# Side-chain swaps in a minibinder against 4-oxalocrotonate tautomerase

The surface that this binder covered on 4-oxalocrotonate tautomerase from Bacillota consisted mostly of loops, together with the target's N-terminus and a helix near its C-terminus. It mixed hydrophobic side chains with exposed backbone and several charged residues. The binder was an 81-residue miniprotein that faced it with three helices.

Target sequence: MPIINIKTLKLQQDKKNLIAERIYESTCNITAIPDIEIYFNEYDTYYIRGKLYDNENPVITVEIQGPAIEKEKISELSKAINEVILNTIENPNLKVNYFAYHFLGADNFAINGKLLSELLKE

Starting binder: NPSDFWKSEKATKSVAMHVQAFYKAVRLIQRSPEANSKRGQSQIADLKESLRMYARPYLKHSPKKDSPDSKKVAKALAFAQ

Backbone model:
Amino acid sequence: MPIINIKTLKLQQDKKNLIAERIYESTCNITAIPDIEIYFNEYDTYYIRGKLYDNENPVITVEIQGPAIEKEKISELSKAINEVILNTIENPNLKVNYFAYHFLGADNFAINGKLLSELLKE
Amino acid sequence: NPSDFWKSEKATKSVAMHVQAFYKAVRLIQRSPEANSKRGQSQIADLKESLRMYARPYLKHSPKKDSPDSKKVAKALAFAQ
Repeated sequence: MPIINIKTLKLQQDKKNLIAERIYESTCNITAIPDIEIYFNEYDTYYIRGKLYDNENPVITVEIQGPAIEKEKISELSKAINEVILNTIENPNLKVNYFAYHFLGADNFAINGKLLSELLKE
Repeated sequence: NPSDFWKSEKATKSVAMHVQAFYKAVRLIQRSPEANSKRGQSQIADLKESLRMYARPYLKHSPKKDSPDSKKVAKALAFAQ
């Protein structure tokens, strides 16, 4: 953790490998924690404002779950991840639309069916 | 910048809390019927790796070297070595 979820169009495996490598390096440098997971969630279709969005104008959304960190570090992650994706895919119509960072803590994260708050009482 | 990360009390406390949670999670599996199973051993190994990846930079860089949290983190790391 951090757990990084990338909602994206279908990508070639070599592009995913390069994106994952670059994001791992940037995230290690920003959060100082190397325990990082990266998932690619490739979508078939995407709708915005009720209309099907075509392959020529792809959209990528990034969501991270991780430990509590300062907003300045979240801002650095957002910028670094945006640059990695845009520079690696090289599609002038590509948008990295949204980035979100969710704090996982005592009452909203569980390991093997126990909340962190429950584990800490053991 | 890694050094700026550790200046945050918020981030430092969060790391220490996660280390303790990883430690407690390993202890619960070790005391369970799953302790000697393939799955239980794999879970222990994964959680110990996460514990080490959180604890080592905490102990190296955190400014609160002799705090109660630092002592707990050091104990957890020694357990997971």

All structures and outcomes here came from computational prediction and assessment of the interface, and none was measured. Each mutant was a single swap in the binder, made on the current lead, meaning the best design up to that point.

## Helices 1 and 2 along the target's loops and C-terminal end

F5L scored about level with the starting design, which remained the current lead. In binder helix 1, phenylalanine had rested against target T31, A32 and I69. Leucine kept T31 and I69 and traded A32 for K73, suggesting that a hydrophobic side chain could serve here without being aromatic.

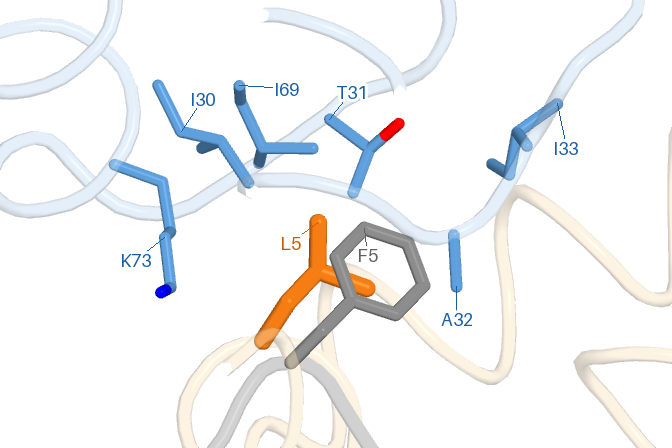
Binder swap F5L, with the old side chain in gray, the new one in orange and target residues including T31, A32, I69 and K73 in blue. Throughout, dashed lines are the polar contacts of just the one model drawn; the discussion ignores those that don't recur across predictions.

With A21I, predicted affinity fell sharply. The alanine in binder helix 2 had sat against target L116, and the mutant could not be placed reliably on the target. There were therefore no new contacts to interpret, although a branched side chain may simply have been too bulky for the space.

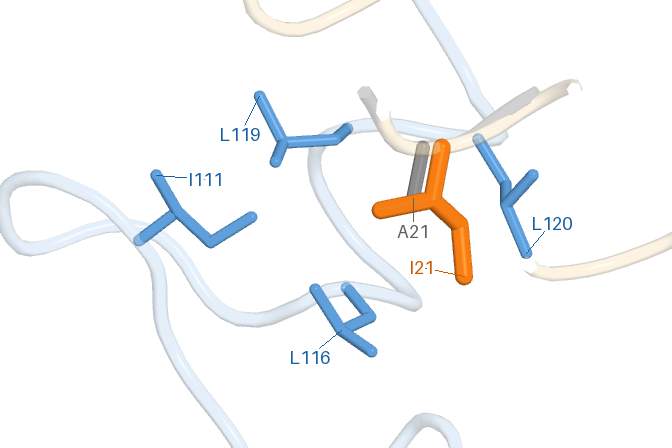
Binder swap A21I beside target I111, L116, L119 and L120.

L28V left predicted affinity essentially unchanged and was not kept. Further along helix 2, leucine and valine both touched target K114 and E122, so the extra reach of leucine seemed to add little.

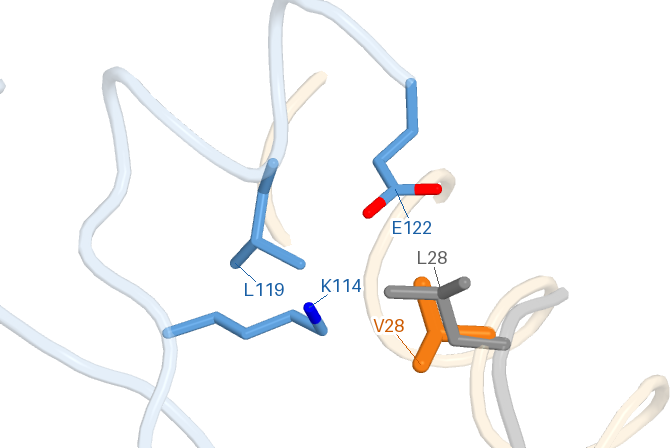
Binder swap L28V with target K114, L119 and E122.

## Helices 3 and 1 around the target's N29 to E37 stretch

The Y54W mutant was predicted to bind more tightly and became the current lead. In helix 3, tyrosine had hydrogen-bonded to the backbone of target M1 and leaned on I33 and D35. Tryptophan lay against target M1, I33, D35 and P67 and hydrogen-bonded to D35 instead. The larger ring probably filled this partly hydrophobic site better while still offering a donor. Helix 1 contacts shifted too, with binder W6 gaining a hydrogen bond to the backbone of target T31.

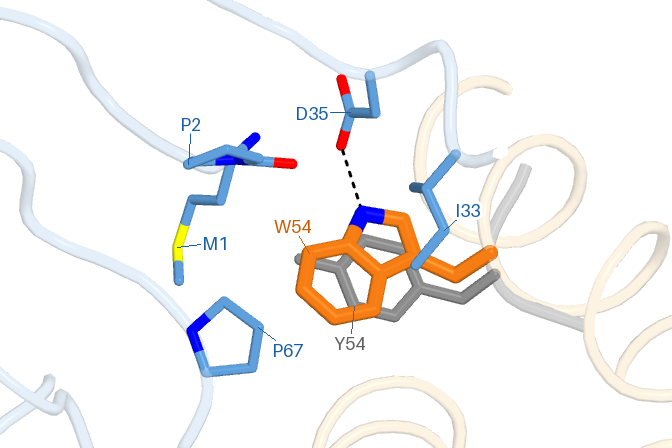
Binder swap Y54W among target M1, P2, I33, D35 and P67.

P2F scored much the same as the current lead, so proline stayed. At the start of helix 1, proline had touched only target A32, whereas phenylalanine spread over N29 through A32 and formed a main-chain hydrogen bond with N29. The added contacts brought no evident benefit.

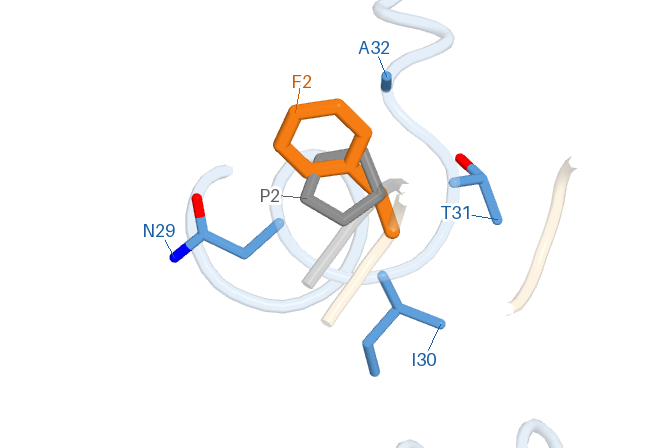
Binder swap P2F alongside target N29, I30, T31 and A32.

D4I gave a poorer predicted binder. The helix 1 aspartate had only grazed target K73, and isoleucine made fuller contact with it. The swap did, however, remove a negative charge near a lysine, and that attraction may have been worth more than the new nonpolar contact.

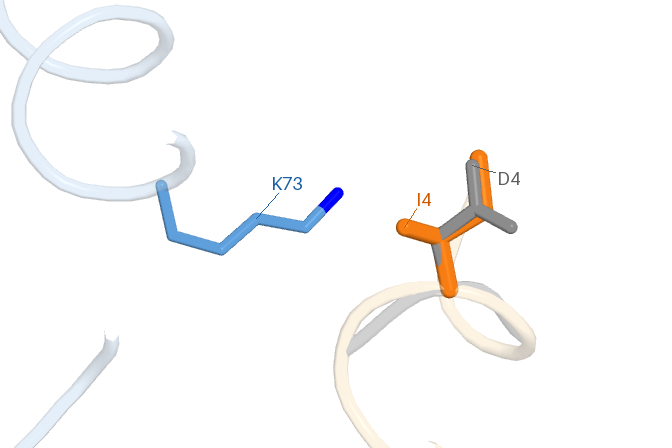
Binder swap D4I next to target K73.

Predicted affinity rose with S50K, which joined Y54W in the current lead. The helix 3 serine had hydrogen-bonded to target D35, while lysine formed salt bridges with both D35 and E37. A long, positively charged side chain apparently suited this acidic patch better than a short, neutral one.

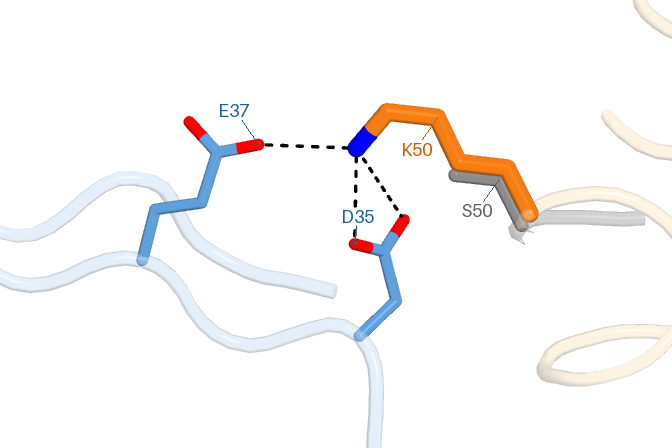
Binder swap S50K facing target D35 and E37.

## The target-facing side of helix 2

Q20M made no appreciable difference to predicted affinity and was set aside. Glutamine and methionine each just brushed target L120, so the position probably lay too far out for added hydrophobicity to matter.

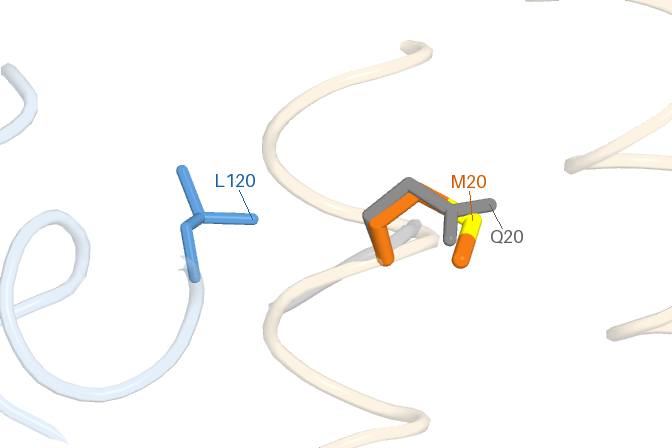
Binder swap Q20M near target L120.

The I29V mutant scored on a par with the current lead and was not adopted. Either side chain made only marginal contact with target N112. Elsewhere, binder H18 lost target P67 and F109, and binder L47 lost target I111, without a clear cost.

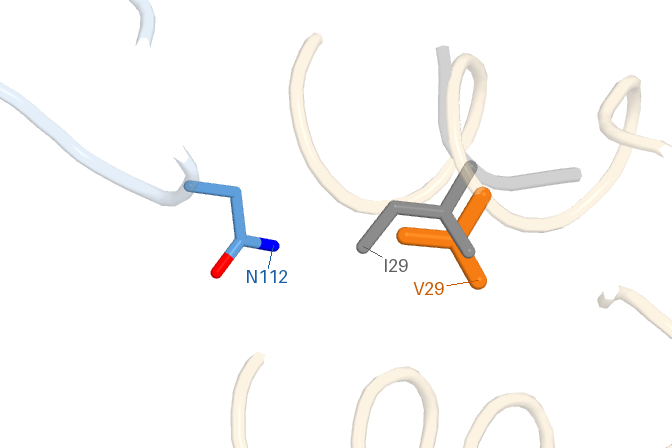
Binder swap I29V near target N112.

A25F scored below the current lead. Alanine had touched target L119, and phenylalanine reached I111, N112 and K114 as well. However, binder L47 lost target I111, and binder K24 shifted contact from target E122 toward L120. The ring may have gained its contacts by crowding its neighbours.

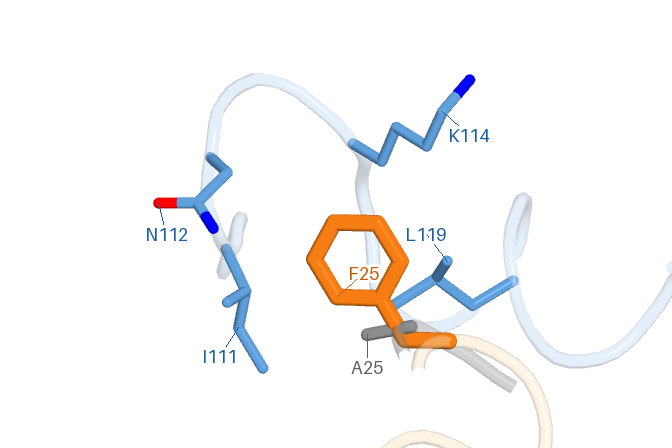
Binder swap A25F among target I111, N112, K114 and L119.

For A11V, predicted affinity was higher, and the swap was carried forward. Near the start of helix 2, alanine had scarcely reached target A68, whereas valine settled against I69. A modest increase in hydrophobic bulk plausibly closed a gap. Binder F5 also gained target I30, and binder K10 formed a salt bridge with target E70, either of which could have contributed.

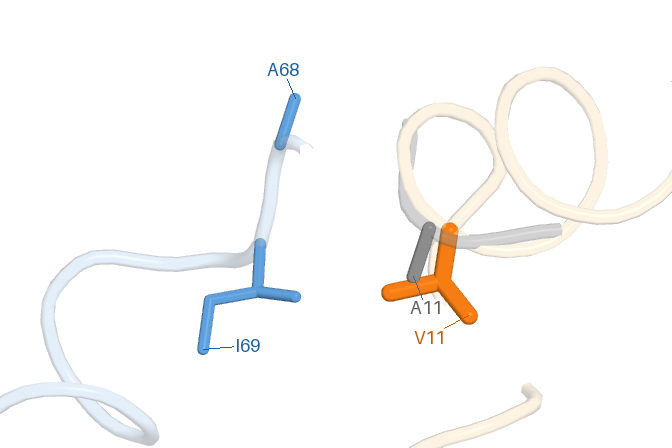
Binder swap A11V with target A68 and I69.

H18Y produced a better predicted binder, which took over as the current lead. Histidine had contacted target M1, F109 and L116. Tyrosine kept these, added P67 and hydrogen-bonded to the backbone of L104. Its ring seemed to fit the hydrophobic pocket while carrying a hydroxyl far enough to find a polar partner.

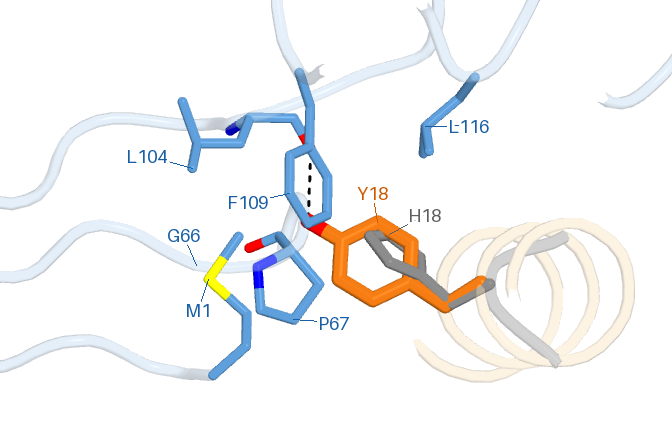
Binder swap H18Y amid target M1, P67, L104, F109 and L116.

With K24Y, predicted affinity held steady, and lysine was retained. Both residues lay against target L119 and E122, but tyrosine lacked the lysine's hydrogen bond to the E122 backbone. That bond either mattered little or was offset by contact with the ring.

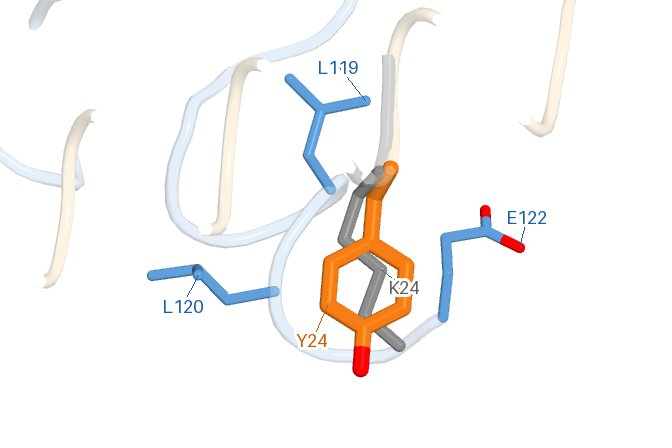
Binder swap K24Y beside target L119, L120 and E122.

The Y18L mutant was predicted to bind more weakly, so tyrosine stayed. Leucine touched only target M1, giving up P67, F109, L116 and the hydrogen bond to L104. Taken with the histidine result, this suggested that the pocket rewarded the reach and hydroxyl of tyrosine, and that hydrophobicity alone was insufficient.

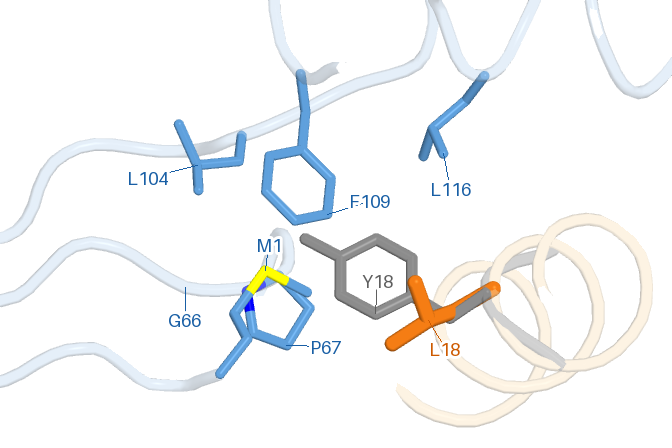
Binder swap Y18L amid target M1, P67, L104, F109 and L116.

A21R scored far below the current lead. Arginine kept the alanine's contact with target L116 and added L120, but binder M17 lost target G105 and A106, and binder F5 lost target I69. A charge among leucines was probably unwelcome. Because hydrophobic isoleucine had also fared badly, the simpler inference was that the helix needed a small residue here to sit close.

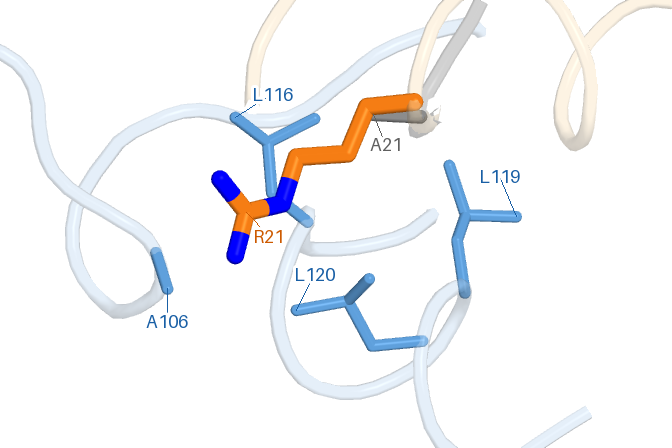
Binder swap A21R with target A106, L116, L119 and L120.

## The target's I33 loop and the flanks of helix 2

Predicted affinity was much lower with P57F. The helix 3 proline had nestled against target A32 and I33, while phenylalanine lay on I33, P34 and D35. Contacts changed well beyond the swap: binder N1 lost its main-chain hydrogen bond with target N29, binder F5 lost target I30, and binder K10 lost target I69. Replacing a compact, rigid residue may have altered the shape of the helix or the seating of the binder.

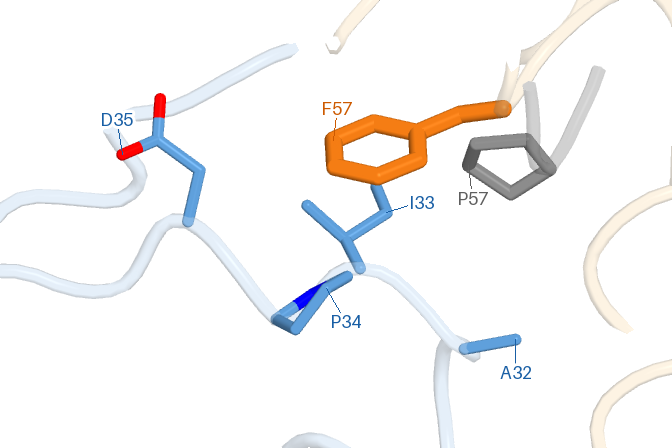
Binder swap P57F along target A32, I33, P34 and D35.

A25V was neither a better nor a poorer predicted binder, and alanine remained. Valine added target I111 and N112 to the existing L119 contact without the losses elsewhere seen with phenylalanine. The position appeared to have room for a little extra bulk, though not for a large ring.

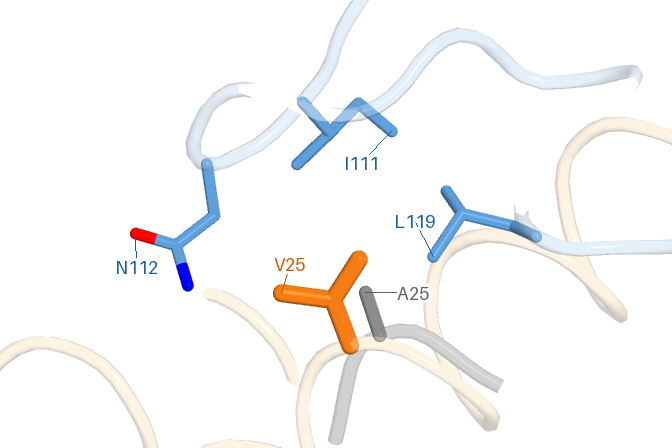
Binder swap A25V beside target I111, N112 and L119.

W6I lowered predicted affinity and was dropped. In helix 1, tryptophan had covered target I33 and hydrogen-bonded to the T31 backbone, whereas isoleucine hardly reached T31. Binder N1 and F5 also lost their respective contacts with target N29 and I30. The indole's broad face and NH group, both absent from isoleucine, probably helped hold this helix on the loop.

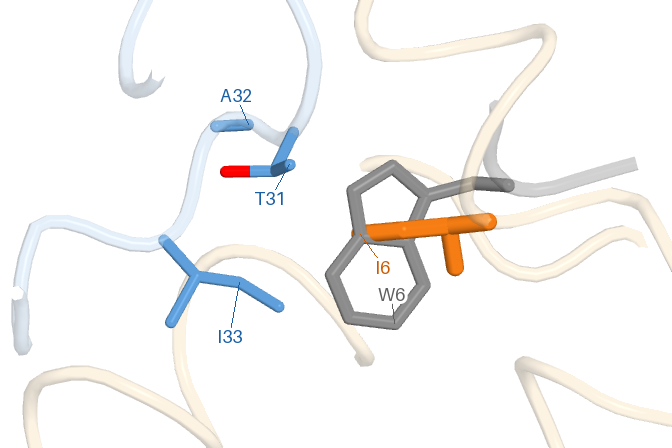
Binder swap W6I with target T31, A32 and I33.

K10R scored about even with the current lead and was not taken up. Early in helix 2, lysine had lain along target A68, I69 and E70. Arginine touched A68, E70 and F103 and hydrogen-bonded to the I69 backbone. Either long, positive side chain seemed adequate beside the acidic E70.

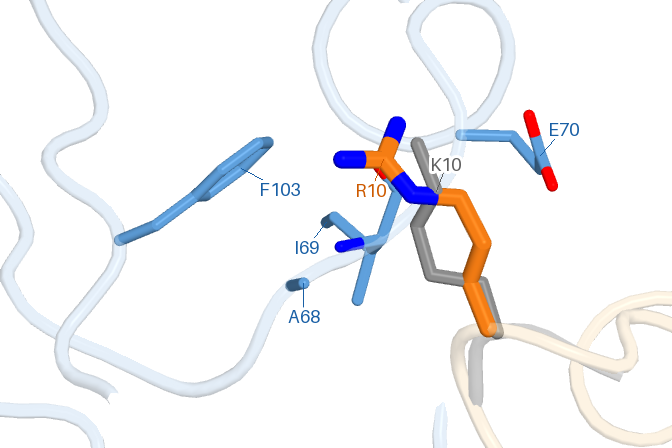
Binder swap K10R among target A68, I69, E70 and F103.

## The interface as a whole

The best design overall carried Y54W, S50K, A11V and H18Y. It was predicted to bind far more tightly than the starting binder, and its interface was modelled with confidence.

Final binder: NPSDFWKSEKVTKSVAMYVQAFYKAVRLIQRSPEANSKRGQSQIADLKEKLRMWARPYLKHSPKKDSPDSKKVAKALAFAQ

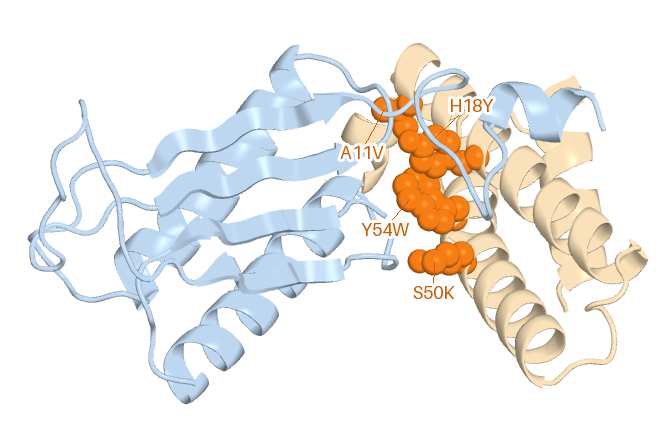
The final complex, with the target in pale blue, the binder in pale orange and the side chains that differ from the start as orange spheres.

The predictions favored large aromatics that could also donate a hydrogen bond. Binder Y18 sat among target M1, P67, F109 and L116 and reached the L104 backbone. Binder W54 spanned the target's N-terminus, I33 and P67 while bonding to D35, and binder W6 lay on target I33 and bonded to T31. Around these, the models preferred lysine at binder position 50 for target D35 and E37, valine at position 11 against target I69, and aspartate over isoleucine at position 4 near target K73. Binder positions 2, 5, 10, 20, 24, 28 and 29 tolerated the swaps tried without gaining from them.

The predictions also favored compact residues where the binder approached closely: alanine at 21, proline at 57, and alanine or valine at 25. The changes to avoid were bulk at 21 or 57 above all, followed by a large ring at 25, a hydrophobic replacement for the acid at 4, and smaller aliphatic side chains in place of the aromatics at 6 and 18.